Review of a minibinder against an InsJ-like helix-turn-helix protein

The target is the insertion element IS150 protein InsJ-like helix-turn-helix domain-containing protein from Bacilli.

Target sequence: MSKYSAEFKLKVVKEYQNGTLGYNLLAKKYGMPSSSPIKKWVNLYAHYGEEGLIRKKTKAVYSVHFKLDV

Starting binder sequence: PSMIERILDRMDEMYENAYDAIIARLLDIVKNGGLSDRQKRMLLRRQKMFKRMVIRIKNYHRRMMRRRLERMFGLA

This is the structural model for those sequences.
């Protein structure tokens, strides 16, 4: 489960791209125990943009939708 | 992850660790070096530009190495 909001992830990614700090010092700045999440977010953003940082939602029950479409 | 992806990730870590060492030394100089505020701003601006260049070089080498590894292992 992600412990960070999409807004926070985006903020950190943008700071990485536009600032001087590497992953480890950036993690230290925000009190993160490791830089591994930041590396993931930067890579996700590079491949998928902002949508790569959004937490996946559980799929809702679809039975009502099916009836409405018939 | 694939063996190719693991090799490429290790290469990226080498670039990242080298950069971390450079910026750690720079920040020590900024903190302890008796620089004026203008000198500090100029140095950090130049380091930001350098970081962007390192990232571009790293990404280029990752793409080139991926092509070579895929060719070597017959995946391309």
């Amino acid at each position: 489960m992600s412990k960070y909001s999409a807004e926070f992830k985006l903020k950190v990614v943008k700071e990485y791209q536009n600032g001087t700090l590497g992953y480890n010092l950036l993690a230290k700045k925000y009190g993160m125990p490791s830089s591994s999440p930041i590396k993931k977010w930067v890579n996700l953003y590079a491949h998928y943009g902002e949508e790569g940082l959004i937490r996946k939602k559980t799929k809702a029950v679809y039975s009502v939708h099916f009836k409405l479409d018939v | 992850p694939s063996m190719i992806e693991r090799i490429l990730d290790r290469m990226d870590e080498m670039y990242e660790n080298a950069y971390d060492a450079i910026i750690a030394r720079l920040l020590d100089i900024v903190k302890n070096g008796g620089l004026s505020d203008r000198q500090k701003r100029m140095l950090l601006r130049r380091q930001k530009m350098f970081k962007r260049m390192v990232i571009r070089i790293k990404n280029y080498h990752r793409r080139m190495m991926r092509r070579r590894l895929e060719r070597m292992f017959g995946l391309a």

Every structure and outcome here is computed by a prediction model, not measured in an assay.

Round 1. E16V+I23Q changes two residues on the binder's first helix: Glu16, which packs against target Tyr23 and forms a salt bridge with target Lys39, and Ile23, which rests on target Thr20. We'd expect this variant to bind more weakly than the starting design, which stays. The model cannot place it with confidence. Losing a charge pair or making a nonpolar contact polar could each be responsible.

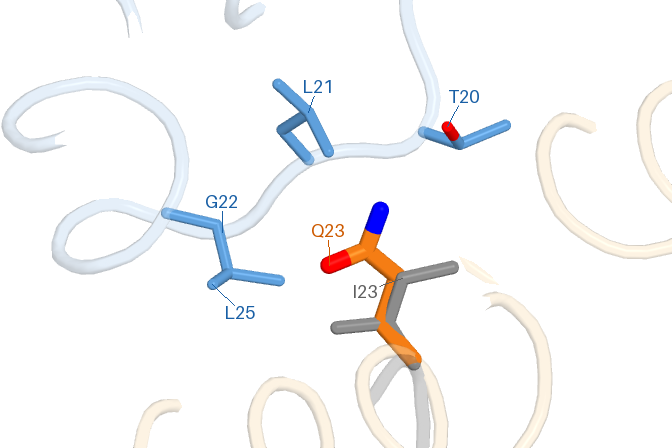
I23Q laid onto the earlier pose near target Thr20, Leu21, Gly22 and Leu25, with the old side chain gray, the new one orange and target residues blue. These views use one predicted model apiece and draw its polar contacts as dashes; the text counts only contacts that most of the models share.

Round 2. D20I+R52N replaces binder Asp20, which hydrogen-bonds to target Asn24 from the first helix, and binder Arg52, which grazes target Gln17 from the second. Against the starting design, the variant loses on predicted affinity and is dropped. No reliable pose emerges. Isoleucine cannot make the aspartate's hydrogen bond, a plausible cause, though R52N may contribute.

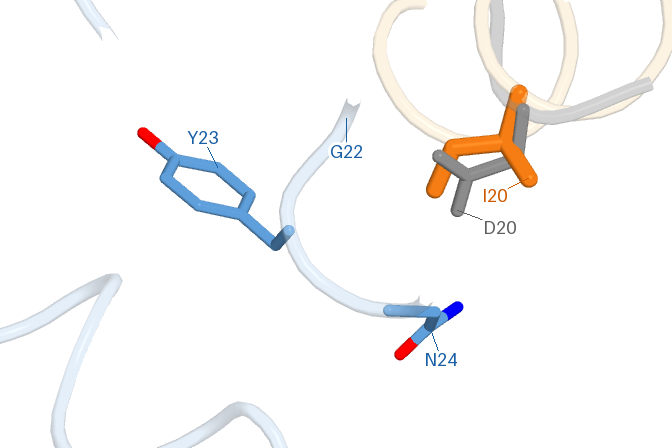
D20I laid onto the earlier pose, beside target Gly22, Tyr23 and Asn24.

Round 3. E13D+E16Y alters binder Glu13, which only just reaches target Lys39, and binder Glu16, which pairs with that lysine and lies against target Tyr23. My read of the prediction is a probable gain in affinity, and this becomes the best design so far. Binder Asp13 takes over the salt bridge, while binder Tyr16 packs against target Tyr23 and Lys39. Binder Asp20 adds hydrogen bonds to the target backbone at Gly22 and Asn24. The mutations may work together, one preserving the charge pair while the other adds surface.

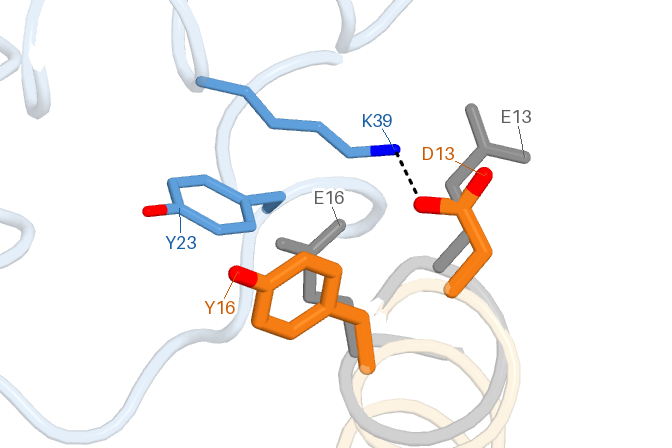
E13D+E16Y with target Tyr23 and Lys39, the old binder laid onto the new pose.

Round 4. R62L+R63M replaces two arginines on the binder's second helix, neither in steady contact with the target. The predicted result is a large regression from the best design so far, so both arginines stay. The variant has no dependable pose, and direct contacts do not explain the loss.

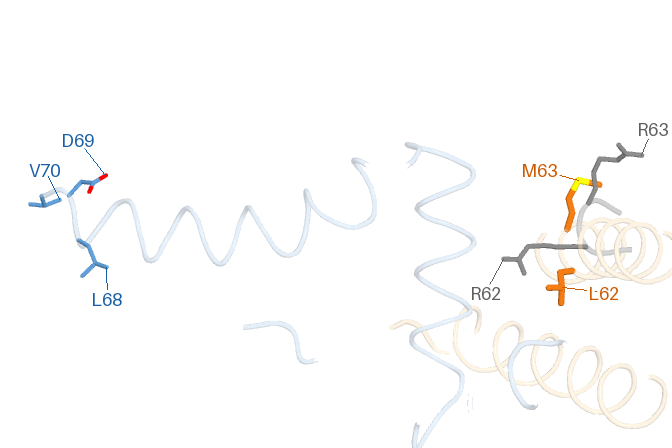
R62L+R63M, shown with target Leu68, Asp69 and Val70.

Round 5. Y16I puts isoleucine in place of the binder tyrosine that lies against target Tyr23 and Lys39. The takeaway is that predicted binding deteriorates, and tyrosine is kept. The new contacts are too uncertain to read. Isoleucine branches right beside the backbone, a shape that may fit this helical position poorly, as may that of valine in round 1.

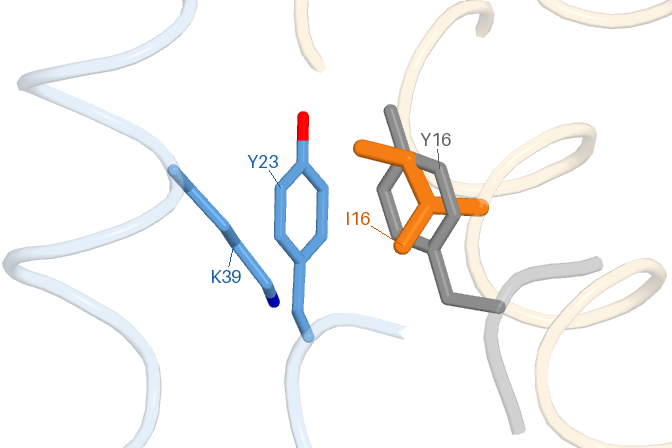
Y16I beside target Tyr23 and Lys39.

Round 6. N17D+D20T changes two first-helix binder residues that hydrogen-bond to target Asn24. One of them, Asp20, also engages the target backbone at Gly22 and Asn24. We'd expect weaker binding than with the best design so far, and neither mutation is kept. With no trustworthy pose to inspect, one inference is that the pair upsets the hydrogen bonding around target Asn24.

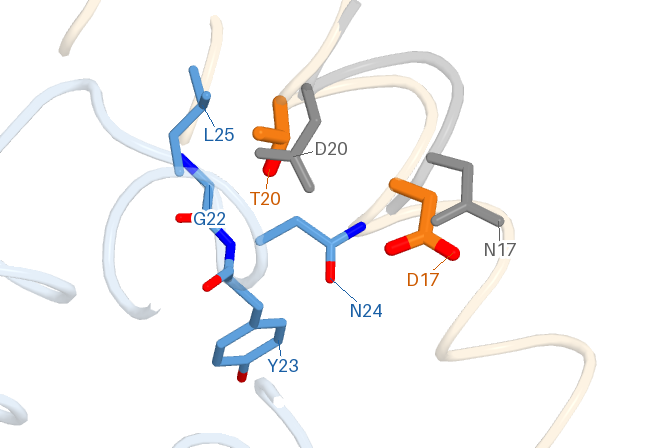
N17D+D20T laid onto the earlier pose, with target Gly22, Tyr23, Asn24 and Leu25.

Round 7. L44I swaps Leu44, on the binder's second helix and in light contact with target Thr20, for its isomer. Against the best design so far, the variant wins on predicted affinity and is carried forward. Binder Ile44 touches the same threonine just as lightly, so the contacts leave the gain unexplained.

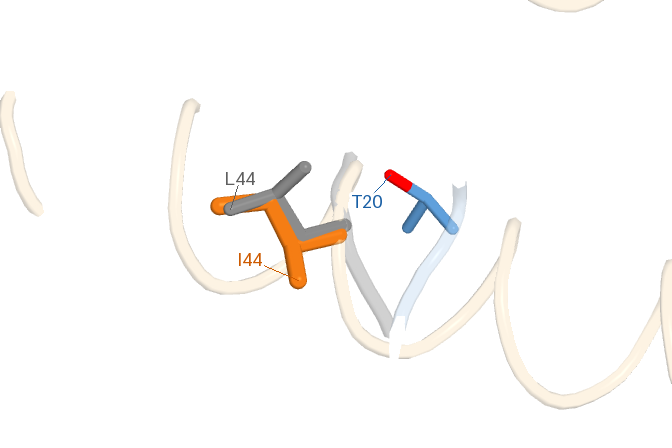
L44I next to target Thr20.

Round 8. Y16L+A24V changes binder Tyr16, which rests on target Tyr23 and Lys39, and binder Ala24, which skims target Leu25. I read this as probably no real difference in predicted affinity, and the variant is not adopted. Binder Leu16 keeps only the contact with target Tyr23, binder Val24 settles against target Leu25, and binder Asp20 loses its hydrogen bonds to the target backbone. The added nonpolar packing may offset those losses.

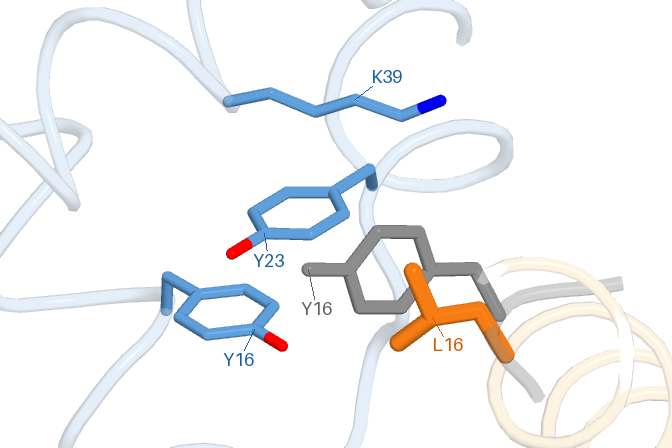
Y16L with target Tyr16, Tyr23 and Lys39.

Round 9. Y16M+I23N replaces the binder tyrosine contacting target Tyr23 and Lys39, along with the binder isoleucine on target Thr20. The prediction is a steep regression, leaving the best design so far in place. The model finds no convincing arrangement. As in round 1, a polar residue at binder position 23 accompanies a loss, but position 16 changes both times, so the cause is not isolated.

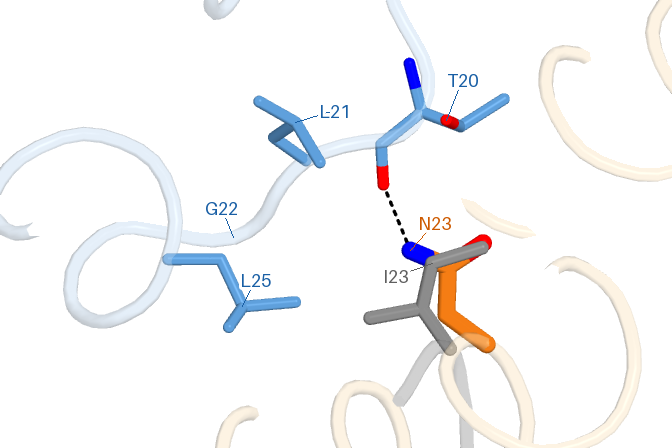
I23N near target Thr20, Leu21, Gly22 and Leu25.

Round 10. D13E+D20L lengthens binder Asp13, the salt-bridge partner of target Lys39, and replaces binder Asp20, which hydrogen-bonds to the backbone of target Gly22 and Asn24. In short, modelled binding deteriorates sharply, and both aspartates stay. The pose is uncertain. The starting design docks with glutamate at position 13, so suspicion falls more on leucine, whose side chain cannot accept hydrogen bonds.

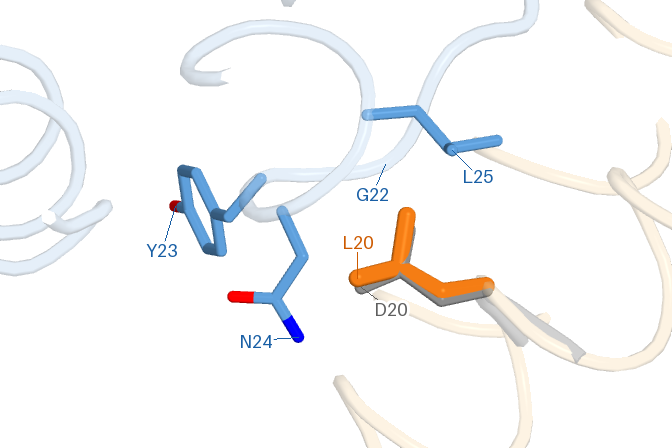
D20L laid onto the earlier pose, beside target Gly22, Tyr23, Asn24 and Leu25.

Round 11. Y16E+L27P exchanges binder Tyr16, against target Tyr23 and Lys39, and binder Leu27, which brushes target Leu21. We'd expect far weaker binding than with the best design so far, and the pair is discarded. No clear binding mode appears. Proline lacks the backbone hydrogen a helix needs and may distort the binder's first helix, whereas glutamate at position 16 is compatible with the starting pose.

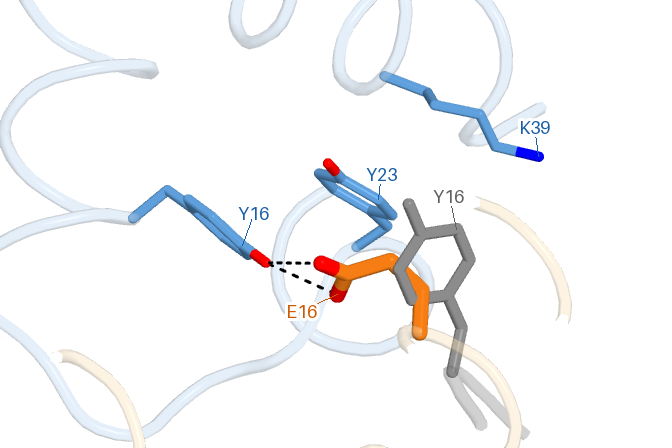
Y16E with target Tyr16, Tyr23 and Lys39.

Round 12. Y19T+Q47M alters both binder helices. Binder Tyr19 packs against target Thr20 and Gly22 and hydrogen-bonds to that threonine's backbone, while binder Gln47 only grazes the threonine. The variant wins on predicted affinity and becomes the best design so far. The pose shifts, with binder Met47 resting on target Thr20 and binder Thr19 lightly touching target Tyr16 and Tyr23. New hydrogen bonds join binder Lys58 to target Asn43 and binder Asp20 to the backbone of target Tyr23. The binder gives up its Asp13 salt bridge, its Ile23 packing and the bond from its Asp20 to target Gly22. A smaller residue and a more nonpolar one may together let the helices reseat, but neither can be credited alone.

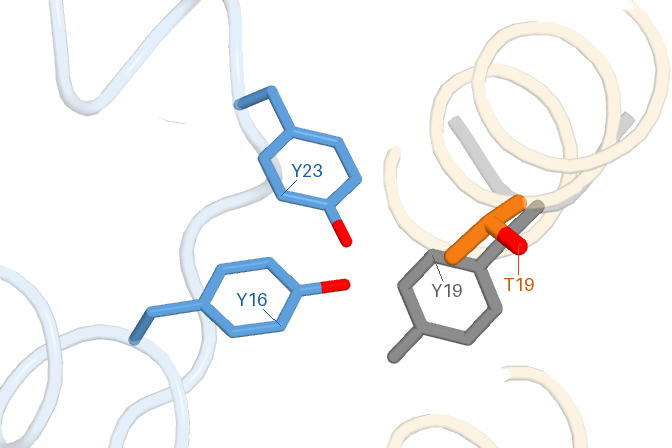
Y19T with target Tyr16 and Tyr23, the old binder laid onto the new pose.

Round 13. R63F places an aromatic ring on the binder's second helix, where Arg63 has no lasting target contact. The prediction reads as probably no real difference, so arginine stays. Phenylalanine finds no steady partner either, suggesting that a positive charge is not essential at this position.

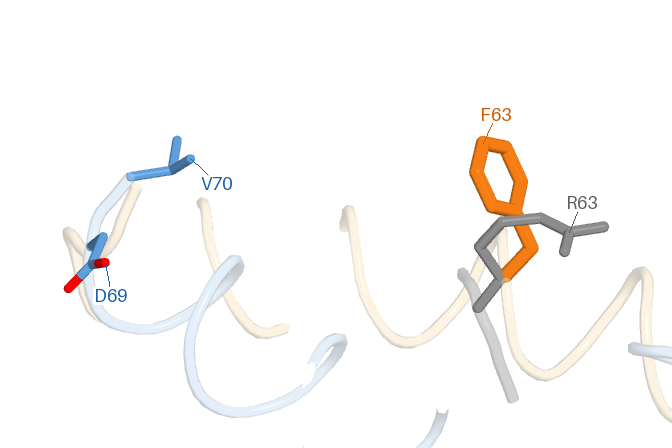
R63F, shown with target Asp69 and Val70.

Round 14. L27I moves a branch point in Leu27, on the binder's first helix at the fringe of target Thr20, Leu21 and Leu25. The computed result is a large regression from the best design so far, and leucine is retained. Binder Ile27 does pack against target Leu21, so the contacts offer no clear explanation. Branching nearer the backbone may hinder how the helix sits.

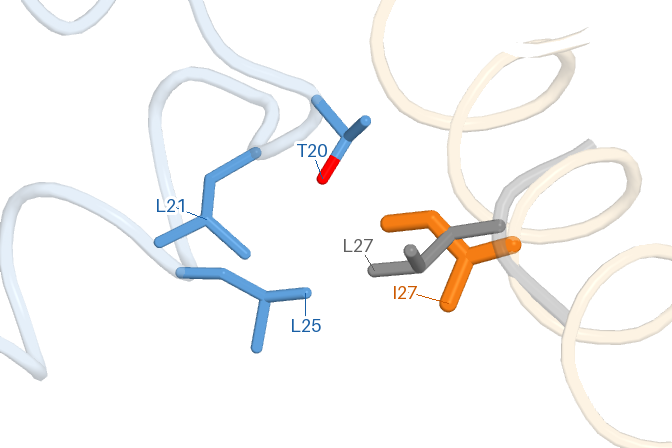
L27I beside target Thr20, Leu21 and Leu25.

Round 15. K51V+R66Y changes two residues on the binder's second helix. Its Lys51 lies against target Tyr16 and hydrogen-bonds to the backbone of target Tyr16, Gly19 and Leu21, while its Arg66 has no stable partner. The upshot is that predicted binding deteriorates greatly, and the variant is set aside. It cannot be docked confidently. Valine has neither the reach nor the amino group to engage those backbone carbonyls, making it the likelier cause, though it is not tested alone.

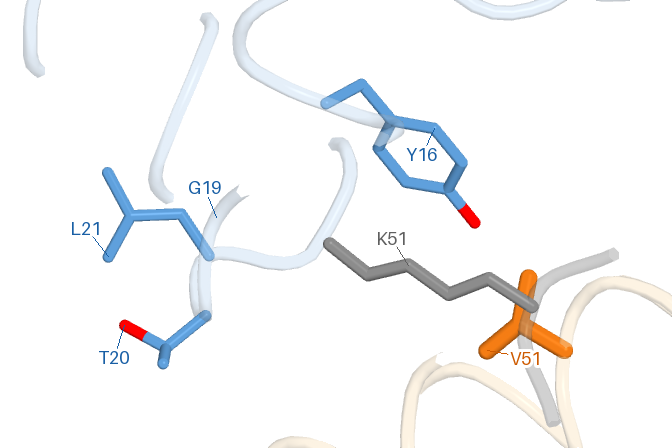
K51V laid onto the earlier pose, with target Tyr16, Gly19, Thr20 and Leu21.

Round 16. D20F+N59F replaces binder Asp20, which nestles against target Gly22, Tyr23 and Asn24 and hydrogen-bonds to the latter two, and binder Asn59, which contacts target His47 from the second helix. We'd expect much weaker binding than with the best design so far, which stands. The model settles on no firm pose. A bulky nonpolar ring probably suits the aspartate's polar site badly, in line with the other replacements there, although N59F may share the blame.

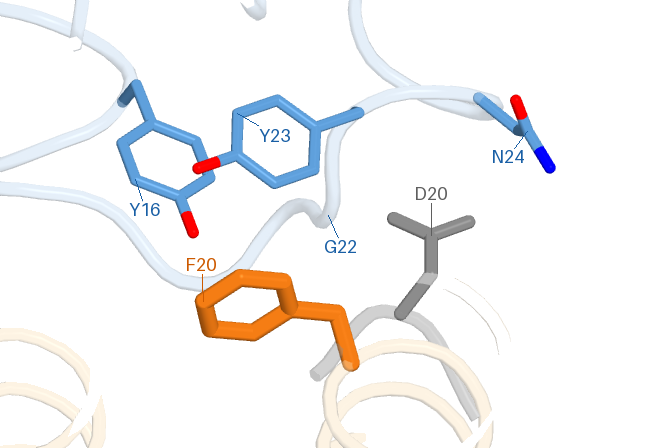
D20F laid onto the earlier pose, near target Tyr16, Gly22, Tyr23 and Asn24.

Round 17. K48L+R63V removes two positive charges from the binder's second helix: Lys48, which lies against target Asn18 and hydrogen-bonds to its backbone, and Arg63, which has no regular contact. Against the best design so far, the variant loses heavily on predicted affinity and is dropped. Binder Leu48 packs against target Asn18 and Gly19 without the hydrogen bond, and binder Val63 remains unengaged. The missing bond may matter, as may valine's low preference for helices.

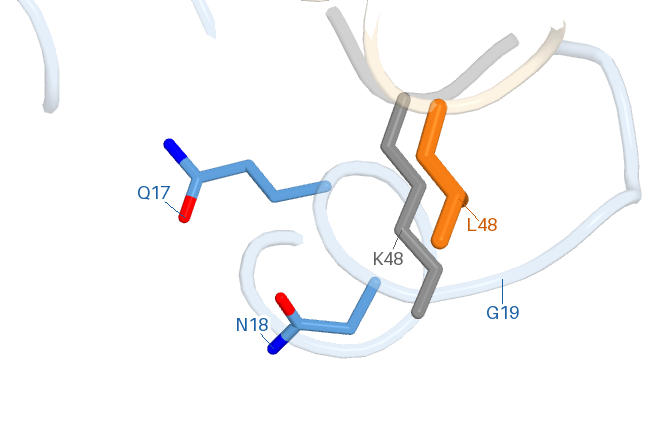
K48L beside target Gln17, Asn18 and Gly19.

Round 18. Y16D substitutes a short acid for the binder tyrosine lying on target Tyr23 and Lys39. My read is a probable gain in predicted affinity, and the mutation is kept. The pose shifts, and binder Asp16 hydrogen-bonds to target Tyr16 and the backbone of target Tyr23 while packing against target Gly22 and Tyr23. Binder Asp20 lets go of target Tyr23, binder Asp12 gains a hydrogen bond to it, and binder Asp9 reaches target Lys39. A compact carboxylate seems to exploit polar groups that the ring leaves unused and that leucine or isoleucine cannot bond to.

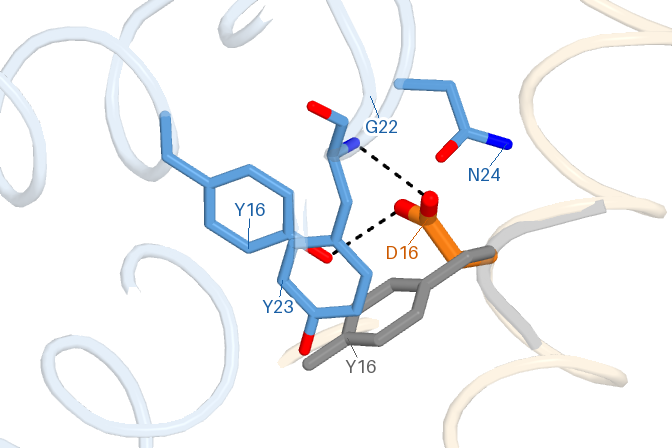
Y16D with target Tyr16, Gly22, Tyr23 and Asn24, the old binder laid onto the new pose.

The best design overall is the round 18 variant, which differs from the start by E13D+E16D+Y19T+L44I+Q47M. It is predicted to bind far better than the starting design, and its interface is modelled with confidence.

Final binder sequence: PSMIERILDRMDDMYDNATDAIIARLLDIVKNGGLSDRQKRMLIRRMKMFKRMVIRIKNYHRRMMRRRLERMFGLA

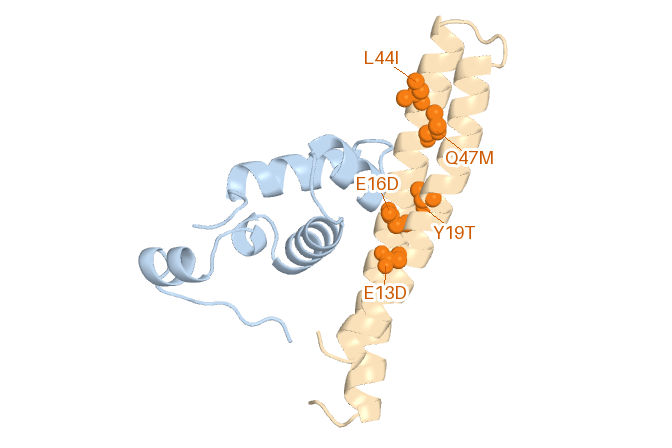
The whole final complex, with the target pale blue, the binder pale orange and side chains that differ from the start as orange spheres.

The predictions favor an acidic face on the binder's first helix. Its Asp9, Asp12 and Asp13 gather around target Lys39, with Asp13 supplying the salt bridge and Asp12 hydrogen-bonding to target Tyr23 and Asn43. Binder positions 16 and 20 suit short hydrogen-bond acceptors that reach the target backbone at Gly22 and Tyr23. The case for aspartate at 16 rests on a single mutation, whereas every replacement at 20 comes paired with another. Nearby, the favored binder has nonpolar Ile23 on target Thr20 and leucine at 27.

On the binder's second helix, the predictions favor long hydrogen-bond donors: Lys51 for the backbone of target Tyr16, Gly19 and Leu21, Lys48 beside the target loop at Gly19 and Thr20, and Lys58 for target Asn43. Binder Ile55 provides nonpolar packing against target Tyr16. Binder Ile44 and the Thr19 and Met47 pair are also favored, though none is a main contact in the final pose.

In the binder, the predictions argue against isoleucine at 16 or 27. With less certainty, since the mutations come in pairs, they also argue against proline at 27, polar residues at 23, replacing Asp20, and making Lys48, Lys51 or both Arg62 and Arg63 nonpolar.